Biochemist: This site on endolysin mixes acidic and basic side chains with exposed backbone and a little hydrophobic surface. How does an antibody Fv complement that many polar groups when water already suits them?

The target sequence is: MKINQNGLDLLKRFEGVRLKPYLCPAGIATISIGCTYYPDGTKVRMTDPEISPARATEIFLNVLKHYESSVDSFTRDDITQNQFDALVSLSYNIGTGALKKSTLLKKVNADPNDKFIESQFLIWNKVNGVPVKGLTLRRQAESKLYFS

The starting Fv is: VH: QVQLQQSDAELVKPGASVKISCKASGYTSTSFEAHWVKQKPEQGLEWIGYIIAAIDDTKYNEKFKGKATLTADKSSSTAYMQLNSLTSEDSAVYFCKMKRLQYWGQGTTLTVSS VL: DIVMTQSQKFMSTSLGNRVSVTCKASQNIGSFLAWFQQKPGQSPKTLIYSATKRASGVPDRFTGSGSGTDFTLTINNVQSEDLAEYFCQQTNSAPRTFGGGTKLEIK

Structural biologist: It has to repay the cost of displacing that water, through hydrogen bonds and close packing. Every structure here, and every gain, loss or tie, is a computational estimate rather than a measurement. Numbering runs sequentially along each chain, without an antibody scheme. Each mutant is built on the best design so far, the reference, and compared with it.

Biochemist: Light-chain G30 has no lasting contact with the target. How does G30H affect the thermodynamic favourability of binding?

Structural biologist: It is predicted to go up, and this mutant becomes the reference. The histidine rests against target N113 and hydrogen-bonds to it. That contact may contribute, or simply replacing a flexible glycine may steady CDR-L1.

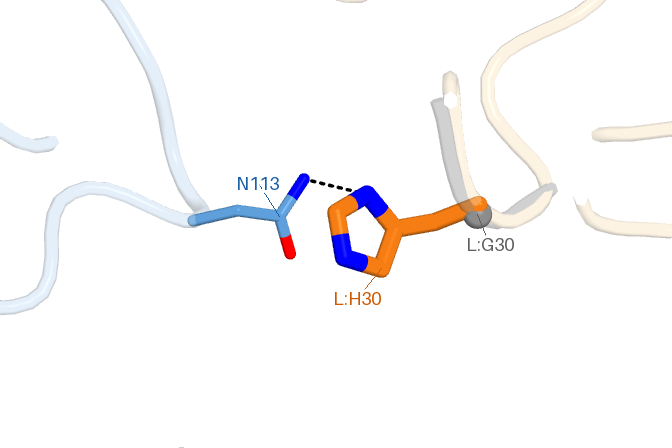
Light-chain G30H beside target N113, with the old side chain gray, the new one orange and the target blue. The close-ups each come from a single predicted structure, whose polar contacts are dashed; the discussion ignores those that don't recur across predictions.

Biochemist: Heavy-chain A54 lies against target S73 and F74, while heavy-chain Q102 makes no stable contact. Does A54V+Q102P outperform the reference at binding?

Structural biologist: Yes, it is predicted to, and both edits are kept. The valine sits on target F74, and the proline stays off the target. Heavy-chain R100 gains a backbone hydrogen bond to target D77, while heavy-chain E33 loses its hold on R76 and D77, ending a close approach of two acids. Hydrophobic fit or a reshaped CDR-H3 could be responsible, but neither edit is isolated.

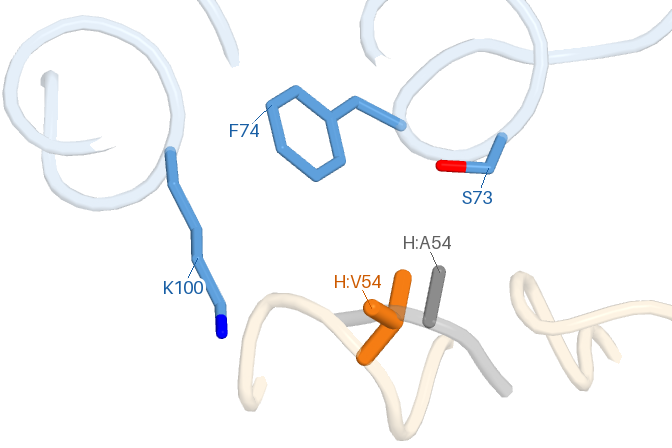
Heavy-chain A54V with target S73, F74 and K100.

Biochemist: Heavy-chain D57 leans on target K106. After D57Q, does the binder attach better?

Structural biologist: No, it is expected to attach about as before, so aspartate stays. Glutamine keeps that contact and hydrogen-bonds to target N109 and the K106 backbone. These bonds may only replace ones made with water.

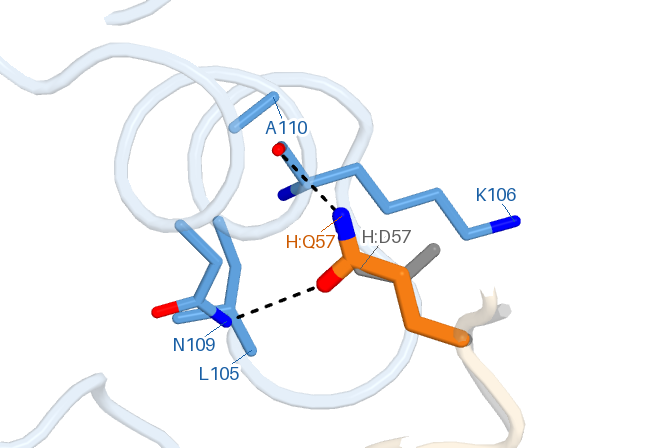
Heavy-chain D57Q with target L105, K106, N109 and A110.

Biochemist: Light-chain F32 covers target D78 and P112. Rate F32R: helps, hurts or neutral?

Structural biologist: It hurts predicted binding and is dropped. Arginine still touches both and hydrogen-bonds to target Q83, N113 and the D78 backbone, but it brings positive charge near target R76. Repulsion and the loss of the ring probably outweigh the added bonds.

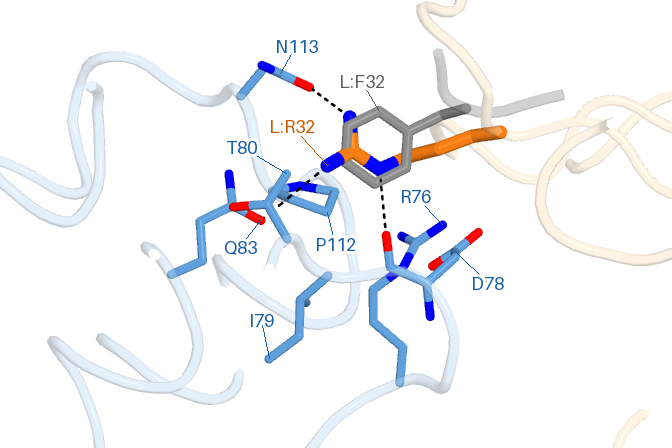
Light-chain F32R among target R76, D78, Q83, P112 and N113.

Biochemist: Heavy-chain I52, in CDR-H2, presses on target N109. What does I52L do to the favourability of binding?

Structural biologist: It goes down in the prediction, so isoleucine remains. Leucine only grazes target S73, F74, T75 and N109. The isomers are similarly hydrophobic, so the position of the branch likely decides the fit.

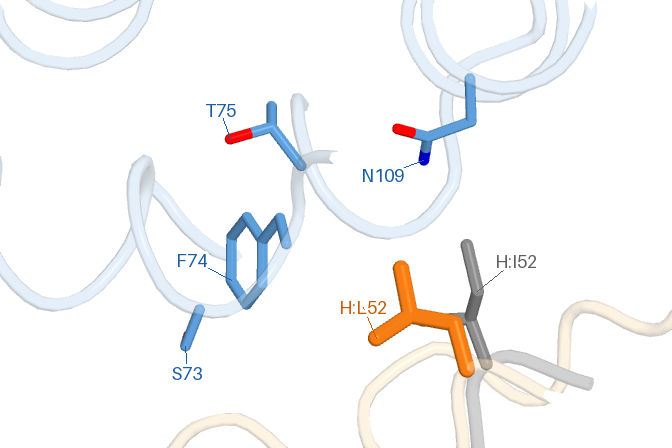
Heavy-chain I52L with target S73, F74, T75 and N109.

Biochemist: Heavy-chain E33 now only brushes target T75 and R76. Does the E33F mutant outperform the reference?

Structural biologist: Yes, its modelled binding is better, and it becomes the reference. Phenylalanine packs against both residues, and heavy-chain Y50 settles onto target N109, bonding to its backbone. The ring probably fills space that glutamate uses poorly, without the cost of burying a charge.

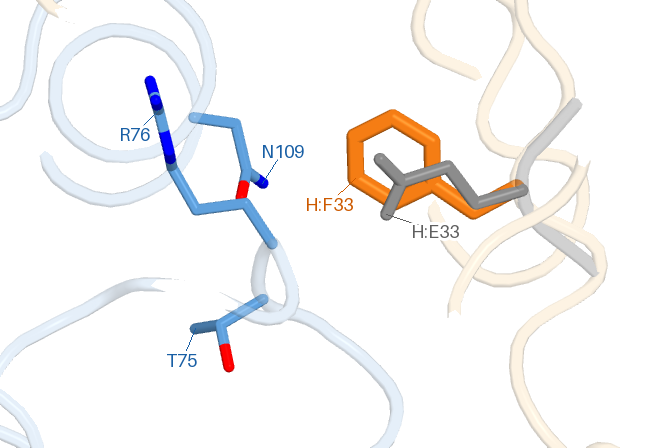
Heavy-chain E33F with target T75, R76 and N109.

Biochemist: Heavy-chain F33 has that packing, and heavy-chain R100 makes a salt bridge to target D72 and a backbone hydrogen bond to D77. Does F33T+R100H attach better?

Structural biologist: No, it is predicted to attach far less well, and neither edit is kept. Threonine scarcely reaches target T75, and histidine offers D72 just a hydrogen bond. Heavy-chain K99 picks up a salt bridge to D72, but heavy-chain Y50 loses much of its grip. Both shorter side chains may cost something, though their shares can't be separated.

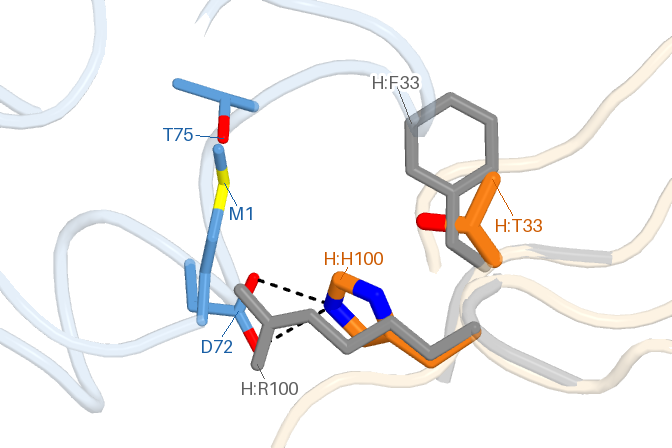
Heavy-chain F33T+R100H with target M1, D72 and T75, the old binder laid onto the new pose.

Biochemist: Heavy-chain Y50 lies across target N109 and A110 and hydrogen-bonds to the backbone of each. Does Y50K help, hurt or make no difference?

Structural biologist: It hurts computed binding badly, so tyrosine stays. Lysine retains the bond to target N109 but loses the packing and the bond to A110, and neighbouring contacts loosen. Salt bridges gained in CDR-H3 don't compensate. A flexible chain seems a poor substitute for a broad ring holding a hydroxyl in place.

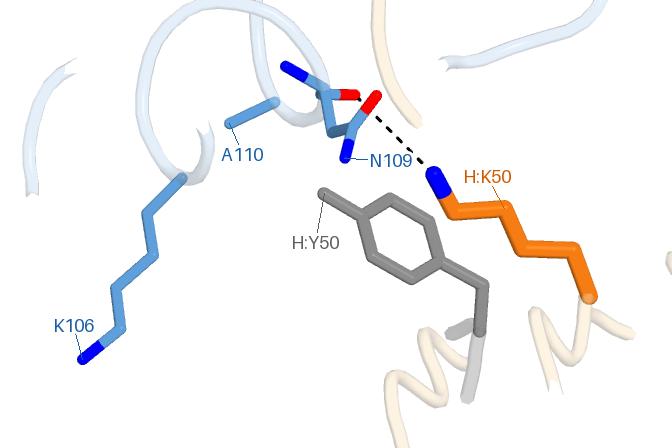
Heavy-chain Y50K with target K106, N109 and A110.

Biochemist: Light-chain T91 hydrogen-bonds to target R76 and D78, and light-chain S93 skims target A110 and D111. How does T91E+S93K affect the favourability of binding?

Structural biologist: It is essentially unaffected in the prediction, and the reference stands. Glutamate keeps the backbone bond to target R76, loses the side-chain bonds and sits near the like-charged D78. Lysine rests on target D111. A loss and a gain may cancel, or both may be small.

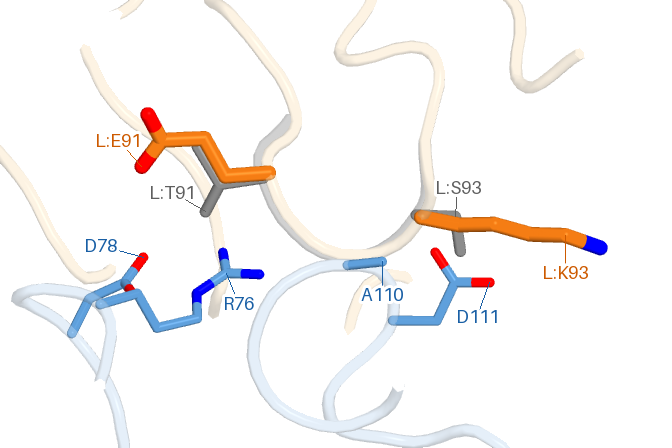
Light-chain T91E+S93K with target R76, D78, A110 and D111.

Biochemist: Back at heavy-chain Y50, with its hold on target N109 and A110, does Y50E outperform the reference?

Structural biologist: No, it is predicted to underperform by a wide margin and is discarded. Glutamate hardly meets target N109, and heavy-chain D57 comes away from target K106. Since either charge fares badly here, the missing tyrosine is the likelier cause than the sign of the charge.

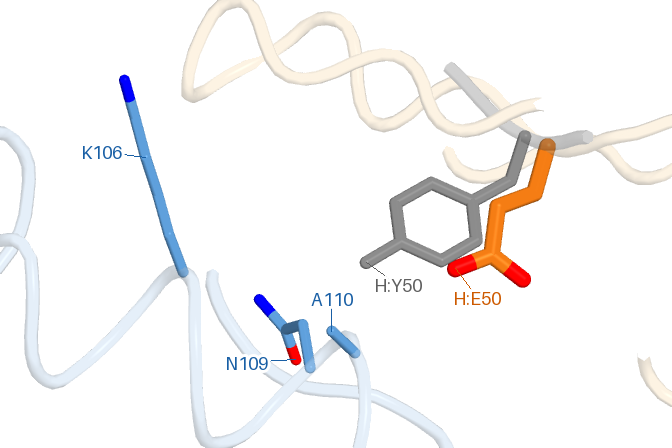
Heavy-chain Y50E with target K106, N109 and A110.

Biochemist: Light-chain Y49, in the framework, makes glancing contact with target D77 and D78. Is attachment better after Y49F?

Structural biologist: No, modelled attachment is about the same, and the edit isn't adopted. Phenylalanine touches those residues just as lightly, which suggests that this hydroxyl contributes little.

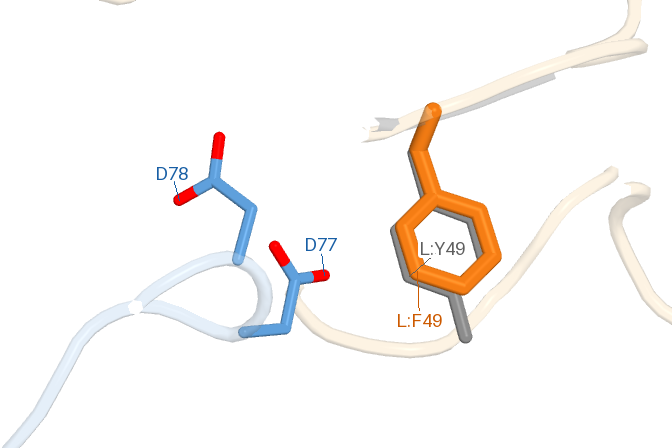
Light-chain Y49F with target D77 and D78.

Biochemist: Light-chain H30 rests on target N113. How would you rate H30N?

Structural biologist: Neutral for predicted binding, so histidine stays. Asparagine makes only faint contact with N113, at no clear cost. The earlier gain may therefore owe more to replacing glycine than to histidine's particular contact.

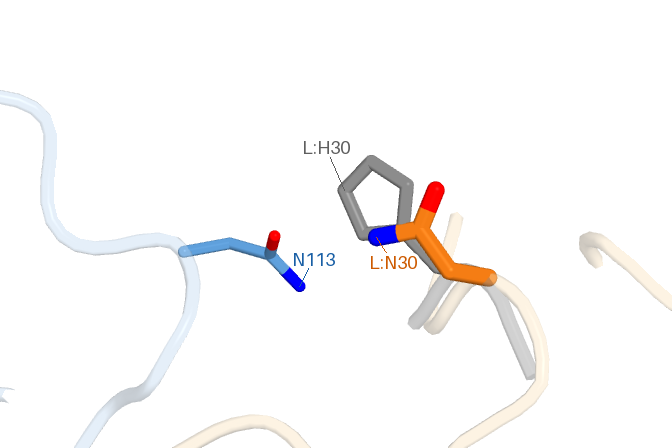
Light-chain H30N beside target N113.

Biochemist: Heavy-chain D57 contacts target K106, and light-chain F32 contacts target D78 and P112. What happens to the favourability of binding with heavy-chain D57G + light-chain F32Q?

Structural biologist: It is computed to fall sharply, and the reference is unchanged. Glycine holds no contact, and glutamine trades the ring's packing for a hydrogen bond to the target D78 backbone. Heavy-chain Y50 also loses its packing. A looser CDR-H2 and the missing ring could both contribute, so neither edit takes the blame alone.

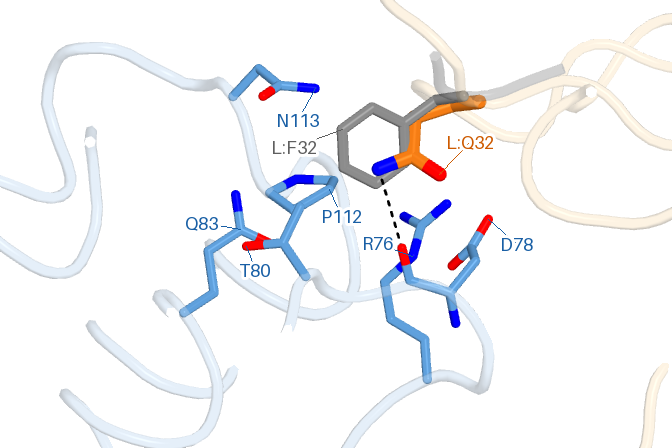
Light-chain F32Q among target R76, D78, Q83, P112 and N113.

Biochemist: Heavy-chain T30 just reaches target S73. Does T30H bind better than the reference?

Structural biologist: No, they are expected to perform alike, and threonine remains. Histidine engages S73 no more closely, so this CDR-H1 position seems peripheral.

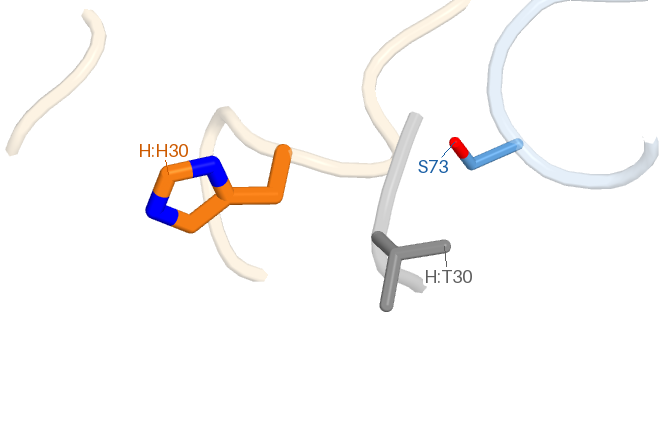
Heavy-chain T30H beside target S73.

Biochemist: Heavy-chain K99 hydrogen-bonds to the backbone of target D72 and T75 and lies along D77. Does the binder attach better after K99Y?

Structural biologist: No, it is predicted to attach less well, so lysine is retained. Tyrosine loses those bonds and only brushes target D77, while heavy-chain Y50 and V54 lose contacts too. Lysine's slender chain and ammonium tip probably reach backbone carbonyls that a bulky ring cannot.

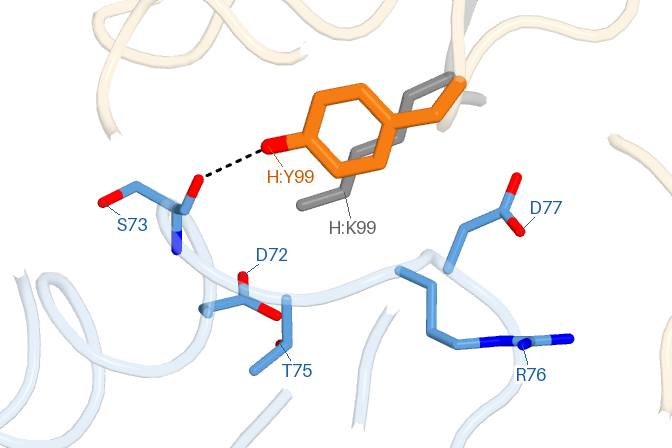
Heavy-chain K99Y with target D72, S73, T75, R76 and D77.

Biochemist: Which design comes out best overall?

Structural biologist: The one carrying light-chain G30H and heavy-chain E33F+A54V+Q102P. It is predicted to bind far better than the starting Fv, and its interface is modelled with confidence.

Its sequence is: VH: QVQLQQSDAELVKPGASVKISCKASGYTSTSFFAHWVKQKPEQGLEWIGYIIAVIDDTKYNEKFKGKATLTADKSSSTAYMQLNSLTSEDSAVYFCKMKRLPYWGQGTTLTVSS VL: DIVMTQSQKFMSTSLGNRVSVTCKASQNIHSFLAWFQQKPGQSPKTLIYSATKRASGVPDRFTGSGSGTDFTLTINNVQSEDLAEYFCQQTNSAPRTFGGGTKLEIK

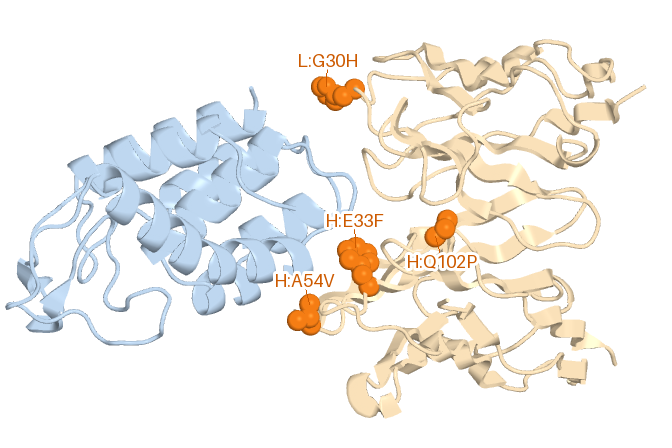
The whole final complex, with the target pale blue, the binder pale orange and the side chains that differ from the start as orange spheres.

Biochemist: So what does this target want from a binder?

Structural biologist: Polar as the site is, the predictions favour well-placed aromatic rings: heavy-chain Y50 over target N109 and A110, heavy-chain F33 against target T75 and R76, and light-chain F32 on target D78 and P112. They also favour branched hydrophobic side chains in CDR-H2, with heavy-chain I52 on target N109 and heavy-chain V54 and I55 around target F74, though the valine arrives together with heavy-chain P102 and I55 is never varied.

In CDR-H3, the favoured design uses long basic side chains, heavy-chain K99 for the target's backbone and heavy-chain R100 for target D72. Near target N113, light-chain position 30 takes histidine or asparagine in preference to glycine.

The predictions argue against swapping the packed rings for charged or small polar residues, placing arginine at light-chain 32 beside target R76, shifting the branch at heavy-chain 52, or putting tyrosine at heavy-chain 99. Extra hydrogen bonds alone bring no predicted gain in these mutants, so preserving close packing comes first.